# Minibinder variants against an Abi family protein

The target was an Abi family protein from Gammaproteobacteria.

Target sequence: MKFTKSPLTIEQQICLLKDRGMAIEDEALAAHYLKHLNYYRLCAYWLPFEQDHANHHFRDGTSFQAVLNLYIFDRELRLLCLIPSI

Starting binder sequence: GISRKVLKRLRELIAEGQKKIAEVKKEMKNGSPEEQEIVVNKPILEQKDKFLELISDPEFPEEWKKIIKERLERIMKFIDESMRRAEEILSQ

Modelled complex:
């Protein structure tokens, strides 16, 4: 496991994602989710959009909105799994 | 009480949704942002419609309907506008 030497600010995280090829139309929305879920949790949802996991560059057309929609759907399904236990 | 038929149907729709997530993750391709959003959103909207059909069943428990409806409303909040815009752009 590798640790960064200093934590990135939210703005720096957005710049990094854009440099890797992610389209981020609504940066305030991206900042909100990066802040409240953190980079690690969202990373699991953009990994399928990477061309090469070693270089972390995204496939053409990758957008934060598509990544977010996938996360939201997965989260809502997991919450629905809890209904029968109550 | 909850009928076994309703519970089985709920579990089947959840599993189907999980399968759709796995398929989206496996079939990512190069394209425009609009095309990628449609690839992600279309199967989500299909699954949302099946959940809406499920909660229209009179045998379905009212307390569960409320929860499912709230979860679907959150999904719709993020998807409907982006889907409309993407389809409009691609139809040009």
């Amino acid at each position: 496991m590798k640790f960064t030497k200093s934590p990135l600010t939210i703005e720096q995280q957005i710049c990094l994602l854009k440099d890797r090829g992610m389209a981020i139309e609504d940066e305030a929305l991206a900042a909100h989710y990066l802040k409240h879920l953190n980079y690690y949790r969202l990373c699991a949802y953009w990994l399928p959009f990477e061309q090469d996991h070693a270089n972390h560059h995204f496939r053409d057309g990758t957008s934060f909105q598509a990544v977010l929609n996938l996360y939201i759907f997965d989260r809502e399904l997991r919450l629905l799994c809890l209904i029968p236990s109550i | 009480g909850i009928s076994r038929k309703v519970l089985k149907r709920l579990r089947e729709l959840i599993a189907e949704g999980q399968k759709k997530i796995a398929e989206v993750k496996k079939e990512m391709k190069n394209g425009s942002p609009e095309e990628q959003e449609i690839v992600v959103n279309k199967p989500i909207l299909e699954q949302k419609d099946k959940f809406l059909e499920l909660i229209s069943d009179p045998e379905f428990p009212e307390e569960w309907k409320k929860i499912i409806k709230e979860r679907l409303e959150r999904i719709m909040k993020f998807i409907d506008e982006s889907m409309r815009r993407a389809e409009e752009i691609l139809s040009q």

All structures and binding effects described here were predicted by computation, not measured in a laboratory.

## The first two helices and their connecting loop

Provided K25M was present, the binder's predicted hold on the target tightened. Lys25, in binder helix 1, had rested against target Pro48 and Leu70, whereas methionine lay against Tyr45 and Pro48. An uncharged, flexible side chain probably suited this largely nonpolar patch better. The variant became the reference in place of the starting design.

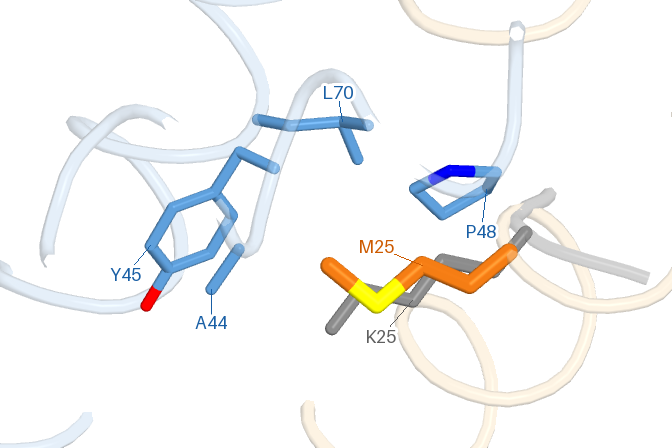
K25M near target Tyr45, Pro48 and Leu70, with the old side chain in gray, the new one in orange and target residues in blue. Here and below, any dashes link polar atoms that lie close in one sampled model; the text follows the consensus of the predictions, so the two can differ.

The sequence containing E37R and N41D, both in helix 2, was predicted to bind more loosely. Arg37 traded the glutamate's hydrogen bond to target Ser63 for a salt bridge with Glu25, while Asp41 preserved the hydrogen bond to target Asn69. The new salt bridge apparently did not offset the costs of the pair, which was not kept.

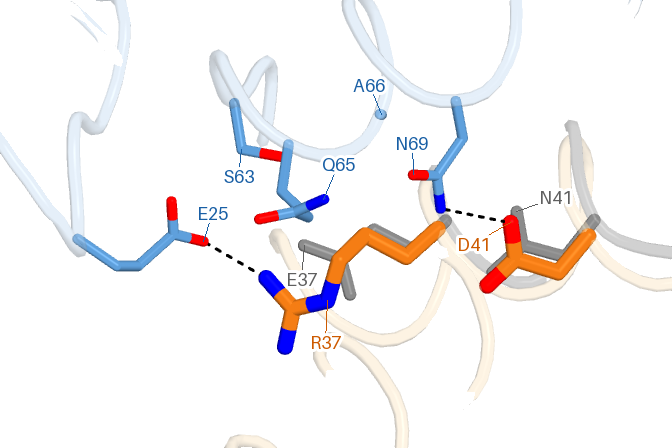
E37R and N41D near target Glu25, Ser63 and Asn69.

Q18E, in helix 1, was best read as neutral for predicted binding. The glutamine had only grazed target Leu77 and Cys81. Glutamate packed against Leu77 but brought a negative charge near target Asp74, and the two effects may have cancelled. The reference retained Gln18.

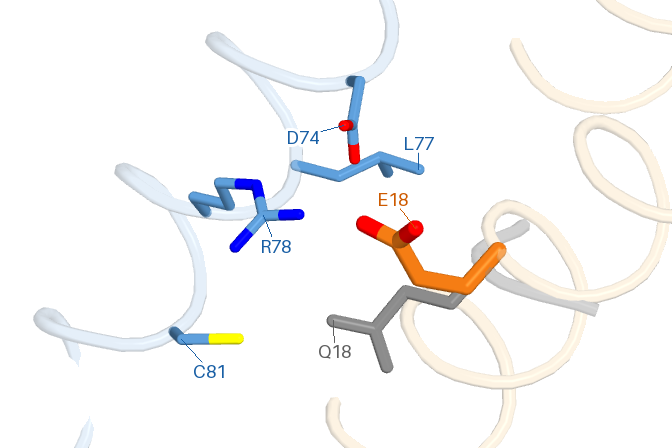
Q18E near target Asp74, Leu77 and Cys81.

With G17V and F78D, predicted binding went down sharply, and no reliable complex was obtained. Gly17, in helix 1, had lain just within reach of target Phe73 and Leu77, where valine might crowd the interface. Phe78, in helix 3, had nestled against target Tyr33, Leu68 and Ile72, a hydrophobic site ill suited to aspartate. Either change could have been responsible, and both were dropped.

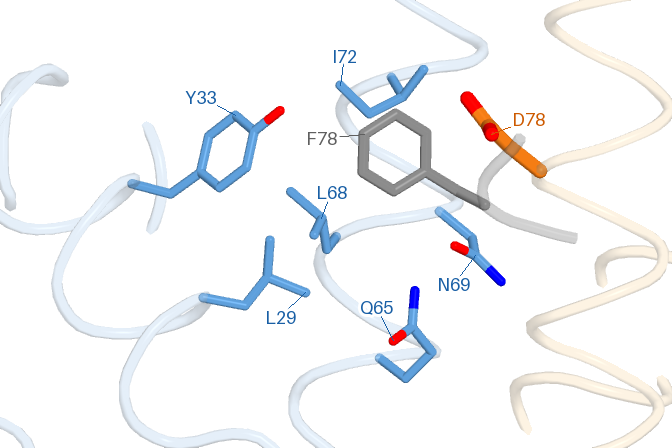
F78D, laid onto the earlier design's pose, near target Tyr33, Leu68 and Ile72.

G31P gave a much worse predicted binder, with no dependable placement on the target, and was discarded. Gly31, in the loop between helices 1 and 2, had formed backbone hydrogen bonds with target Asp60 and Gly61. Proline lacks an amide hydrogen and restricts the backbone, so it probably disrupted this pairing of loops.

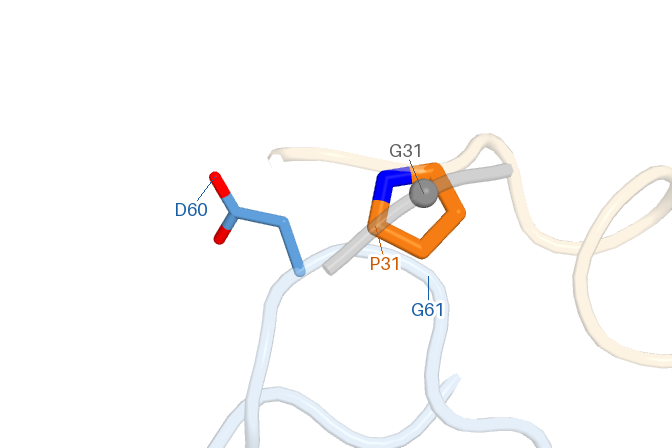
G31P beside target Asp60 and Gly61.

## The hydrophobic face of the target helix

In the calculations, the combination of F51Y, R74T and I79Y appeared to compromise binding. In helix 2, Tyr51 kept the phenylalanine's contact with target Leu80 but lost Leu77. In helix 3, Thr74 still touched target Glu76 and removed a positive charge near Arg75, while Tyr79 made only marginal contact with target Asn69, against which isoleucine had packed. Poorer packing may have outweighed any relief of repulsion, and the reference stood.

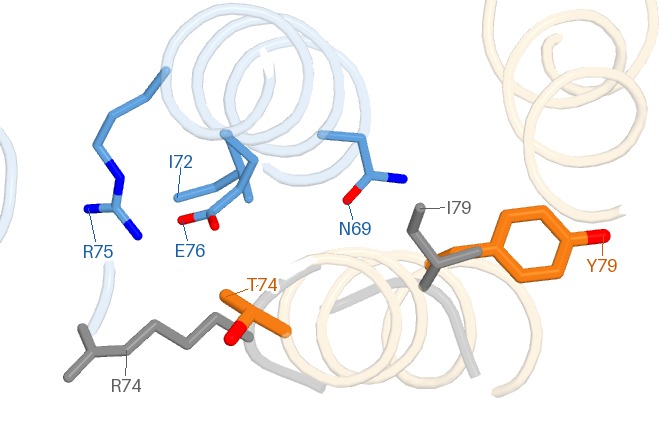
R74T and I79Y near target Asn69, Arg75 and Glu76.

Once F51E was present, the binder's modelled hold loosened. The phenylalanine had covered target Leu77 and Leu80, but glutamate scarcely reached Leu80, and binder Ile75 also lost contact with target Phe73. A charged group was probably a poor substitute for an aromatic ring against these leucines, so Phe51 stayed.

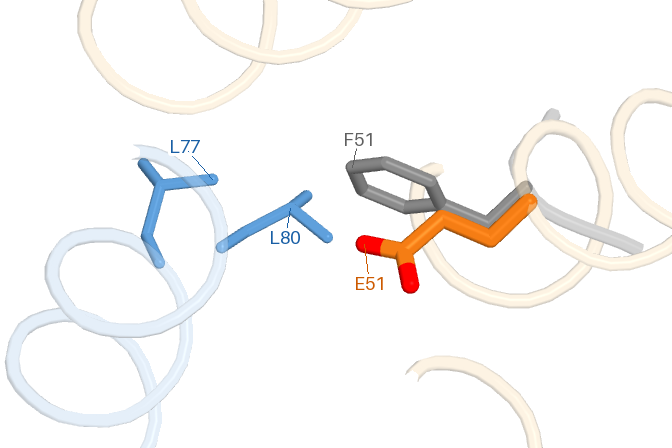
F51E beside target Leu77 and Leu80.

The sequence containing N30Y, I75K and F78Y was predicted to bind far more loosely and could not be positioned with confidence. Asn30, at the end of helix 1, had hydrogen-bonded to the backbone of target Asp60, and Ile75 had packed against target Phe73 and Glu76. The changes replaced that asparagine with a bulky ring, put a charge at position 75 and added a hydroxyl at the hydrophobic Phe78 site. Their effects could not be separated, and none was kept.

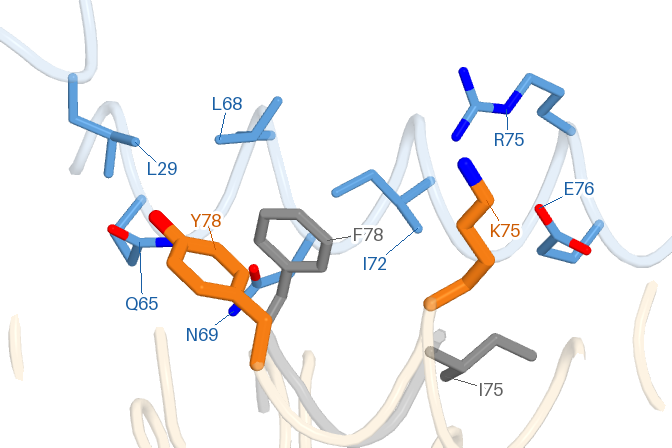
F78Y and I75K near target Leu68, Ile72, Arg75 and Glu76.

Taken together, I21L, E37R and N41K amounted to a large loss for predicted binding, leaving no credible complex. Ile21, in helix 1, had contacted target Phe73 and Asp74, while Glu37 and Asn41 had hydrogen-bonded to target Ser63 and Asn69. Placing positive charges on adjacent turns of helix 2 may have upset these polar contacts, although the reshaped side chain at 21 could also have contributed. The variant was set aside.

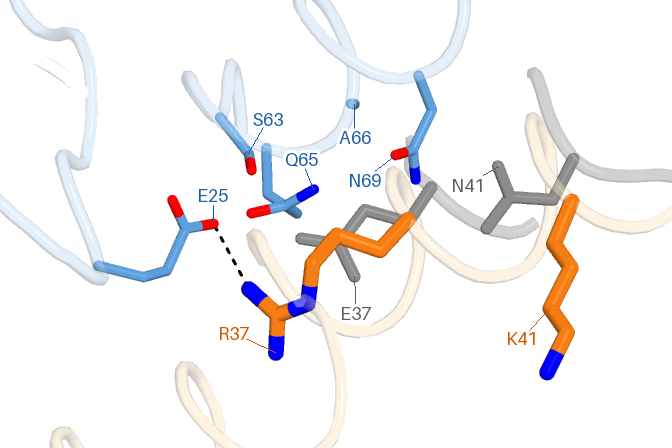
E37R and N41K near target Glu25, Ser63 and Asn69.

With L10R, in helix 1, computed binding went down. Arginine maintained the leucine's contact with target Ile83 and added hydrogen bonds to the backbone of Leu80 and Ile83. However, binder Leu7 left target Pro84, and binder Ile75 left Phe73. The new bonds may not have repaid the disturbed packing and the cost of partly burying a charge, so Leu10 remained.

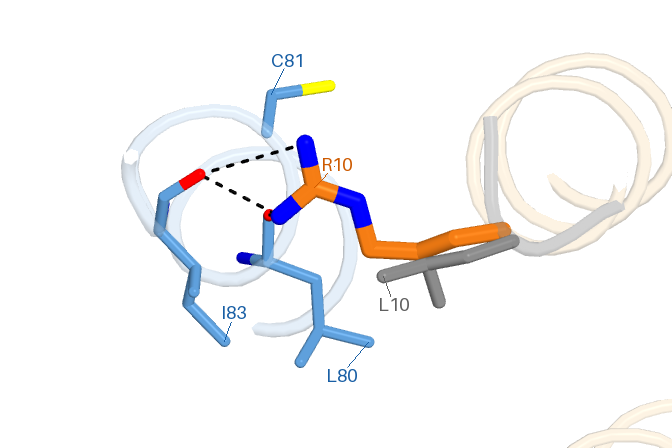
L10R near target Leu80, Cys81 and Ile83.

N30Y with Q47L made a much worse predicted binder, whose position on the target was unresolved. Tyrosine again replaced the asparagine bonded to the target Asp60 backbone, while leucine replaced a helix 2 glutamine lying against target Phe73. Both variants containing N30Y fared badly, but it was never tested alone. Neither change was adopted.

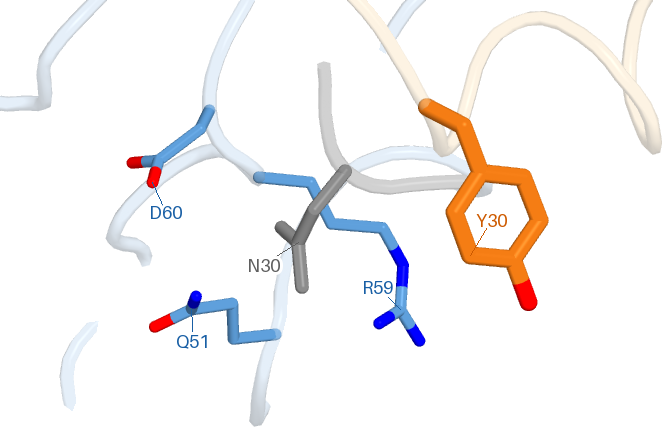
N30Y near target Gln51, Arg59 and Asp60.

According to the modelling, I44L with I75V appeared to weaken binding. Leu44, in helix 2, touched target Asn69 and Phe73 just as isoleucine had. The smaller Val75 kept target Glu76 and met Ile72 but no longer reached Phe73. Reduced coverage of that ring was a plausible cause, though not an isolated one, and both isoleucines stayed.

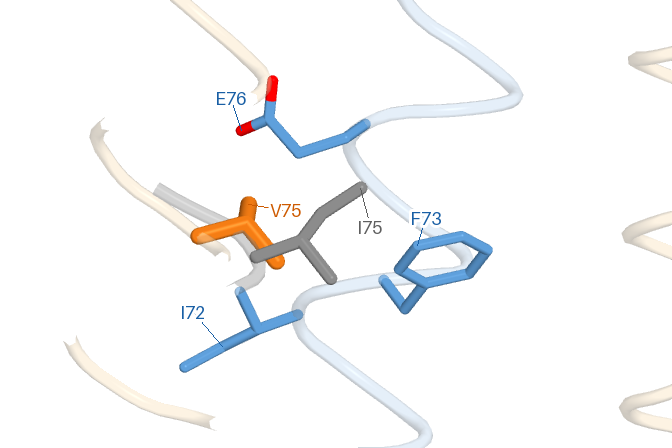
I75V near target Ile72, Phe73 and Glu76.

## The target loop and flanking helices

When I21V, Q36A and I68V were present, the predicted hold loosened greatly, and no trustworthy binding arrangement emerged. Each change shortened an interface side chain. Ile21 had met target Phe73 and Asp74, Gln36 in helix 2 had hydrogen-bonded to the target Asp60 backbone, and Ile68 in helix 3 had touched target Ile83. Trimming all of them may have removed too much contact, and the reference was unchanged.

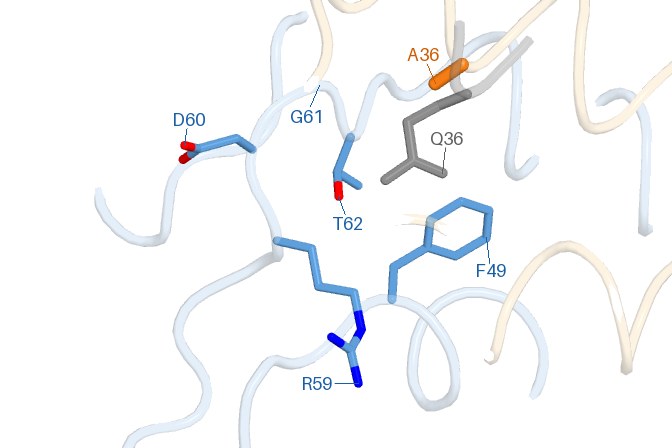
Q36A near target Phe49, Asp60 and Gly61.

The sequence containing R4K, G31V and V40A was predicted to bind more tightly. Position 4, in helix 1, had no persistent target contact with either residue. Val31 formed a backbone hydrogen bond to target Arg59, replacing the glycine's bonds to Asp60 and Gly61, and binder Asn30 and Gln36 also released Asp60. In helix 2, Ala40 touched target Ala66 as well as the valine's partner, Leu70. The loop seemed to have found another way to dock, but no single change could be credited. This variant became the reference.

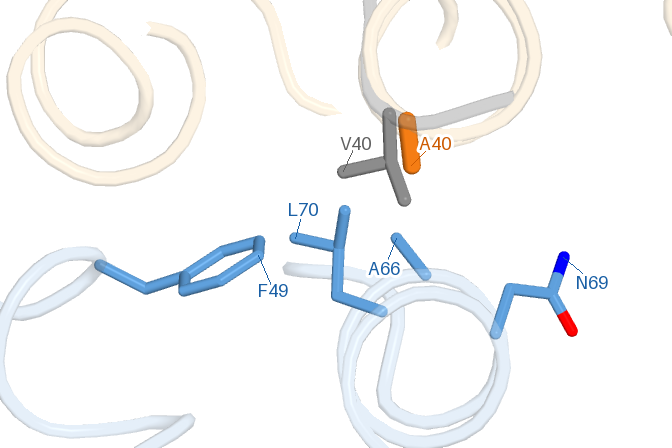
V40A near target Phe49, Ala66 and Leu70.

The combination of I14M, M25R and P33F was judged a large loss for predicted binding and was not carried forward. In helix 1, Met14 kept target Leu80 and Cys81 but lost Leu77, and Arg25 kept target Tyr45 but lost Pro48. In helix 2, Phe33 touched target Ala23 instead of the proline's partners, Arg59 and Gly61. The result was consistent with a preference for an uncharged residue at 25, though the other lost contacts could equally have mattered.

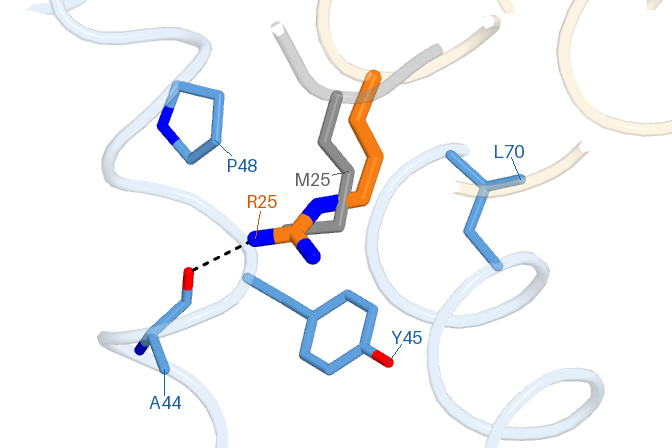
M25R near target Tyr45, Pro48 and Leu70.

With A40V and E81P, predicted binding went up. The restored Val40 packed against target Leu70 and gave up Ala66, while position 81, in helix 3, had no lasting target contact before or after. Binder Met28 gained contact with target Pro48, and binder Glu37 hydrogen-bonded to Ser63. Proline usually strains a helix, so an indirect shift in packing was possible, but the contacts did not show which change helped. Both entered the new reference.

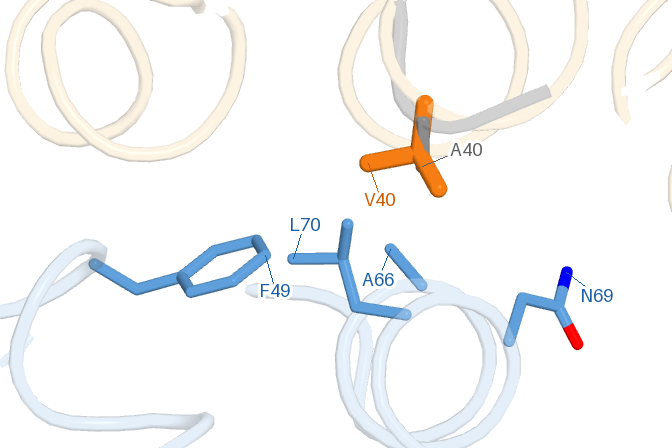
A40V near target Phe49, Ala66 and Leu70.

R71H, in helix 3, gave a worse predicted binder. Arginine had lain along target Glu76, Leu79 and Leu80 and formed a salt bridge with Glu76. Histidine retained the leucine contacts but offered Glu76 only a hydrogen bond. The shorter, mostly neutral side chain probably complemented this acidic residue less well, and Arg71 was retained.

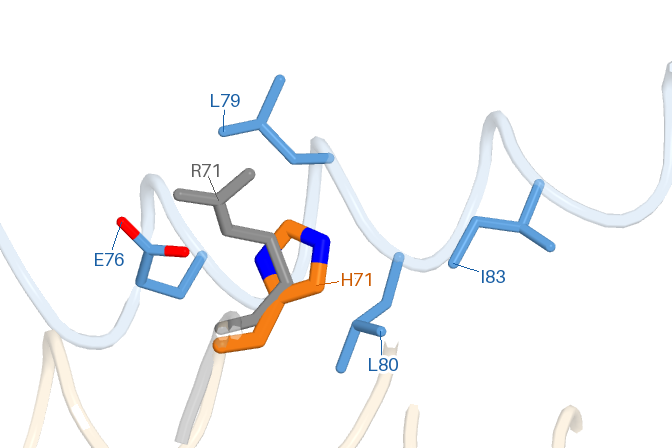
R71H near target Glu76, Leu79 and Leu80.

In the model, Q47K appeared to compromise binding severely. Lysine touched target Phe73 as glutamine had, so the local contact did not explain the result. Farther away, binder Lys29 lost a backbone hydrogen bond with target Pro48, and binder Pro33 moved from target Arg59 to Asp60. The added charge may have shifted the binder's seating, and Gln47 stayed.

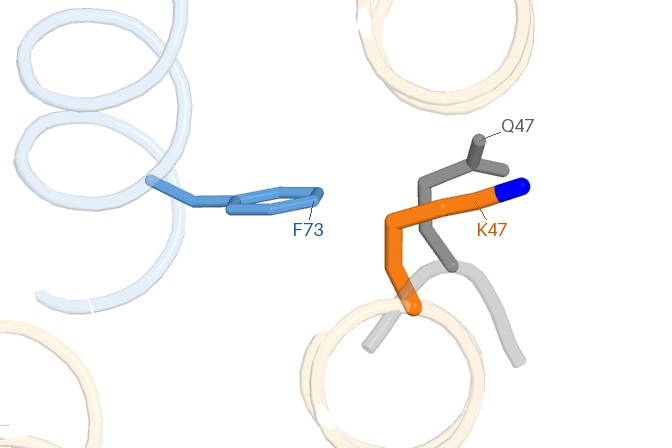
Q47K beside target Phe73.

With Q36Y and S82Q present, the predicted hold loosened markedly. Tyr36 kept target Phe49 and Thr62 and added Arg59 and Gly61, but exchanged the glutamine's hydrogen bond to the Ser63 backbone for one to Arg59. Gln82, in helix 3, preserved the serine's bond to target Asn69 and also touched Gln65. Binder Lys29 lost its bond to target Pro48, and binder Pro33 lost Arg59, suggesting that the added bulk displaced neighbouring contacts. The pair was not kept.

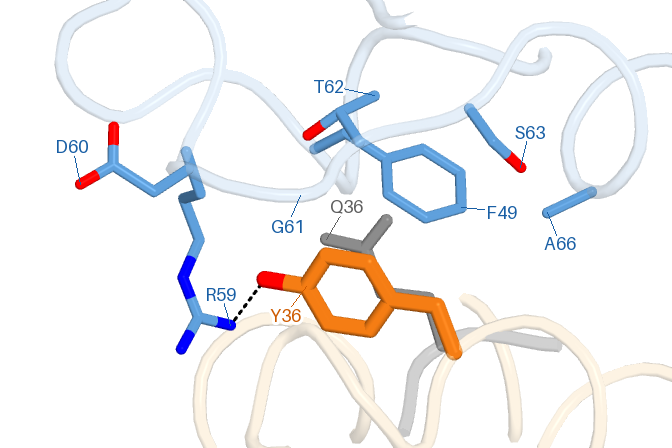
Q36Y near target Phe49, Arg59, Gly61, Thr62 and Ser63.

## The complete interface

The best design carried R4K, K25M, G31V and E81P, with position 40 back at valine. It was predicted to bind far better than the starting design, and its interface was modelled with confidence.

Best binder sequence: GISKKVLKRLRELIAEGQKKIAEVMKEMKNVSPEEQEIVVNKPILEQKDKFLELISDPEFPEEWKKIIKERLERIMKFIDPSMRRAEEILSQ

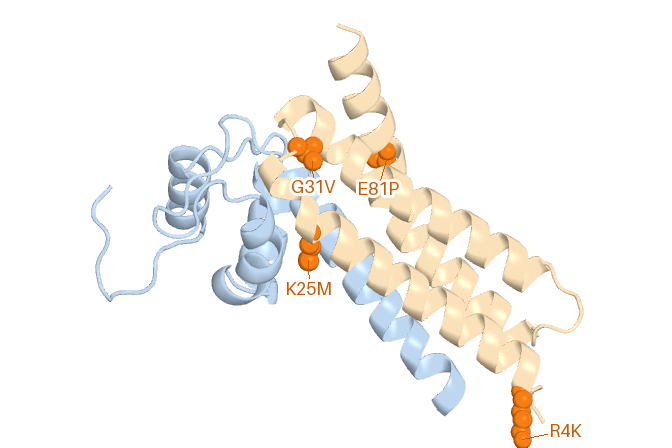
The whole final complex, with the target in pale blue, the binder in pale orange and the side chains that differ from the start as orange spheres.

The predictions favored broad hydrophobic coverage of the target helix running from Gln65 to Pro84. Binder Ile21, Ile44 and Ile75 surrounded target Phe73, Phe51 covered Leu77 and Leu80, and Ile14 met Leu80 and Cys81. Binder Leu7, Leu10, Trp64, Ile67 and Ile68 enclosed target Ile83 and Pro84, while Phe78 lay against Leu29, Tyr33, Leu68 and Ile72. Beside this helix, the target patch around Tyr45 and Pro48 was better served by methionine than by lysine at binder position 25.

Among polar contacts, the predictions favored arginine at binder position 71, paired with target Glu76, and neutral glutamine at 47. The best design also kept hydrogen bonds from binder Gln36 and Glu37 to target Ser63, and from Asn41 and Ser82 to target Asn69, although these were not tested singly. Position 31 accommodated glycine or valine, each making backbone hydrogen bonds to the target loop.

The clearest choices to avoid, on the evidence of single changes, were proline at 31, lysine at 47, arginine at 10, glutamate at 51 and histidine at 71. Combined changes also cautioned against trimming several interface side chains at once or adding aromatic bulk at 30, 33 or 36. Overall, the predictions favored preserving nonpolar packing and backbone pairing over gaining a new hydrogen bond or salt bridge at their expense.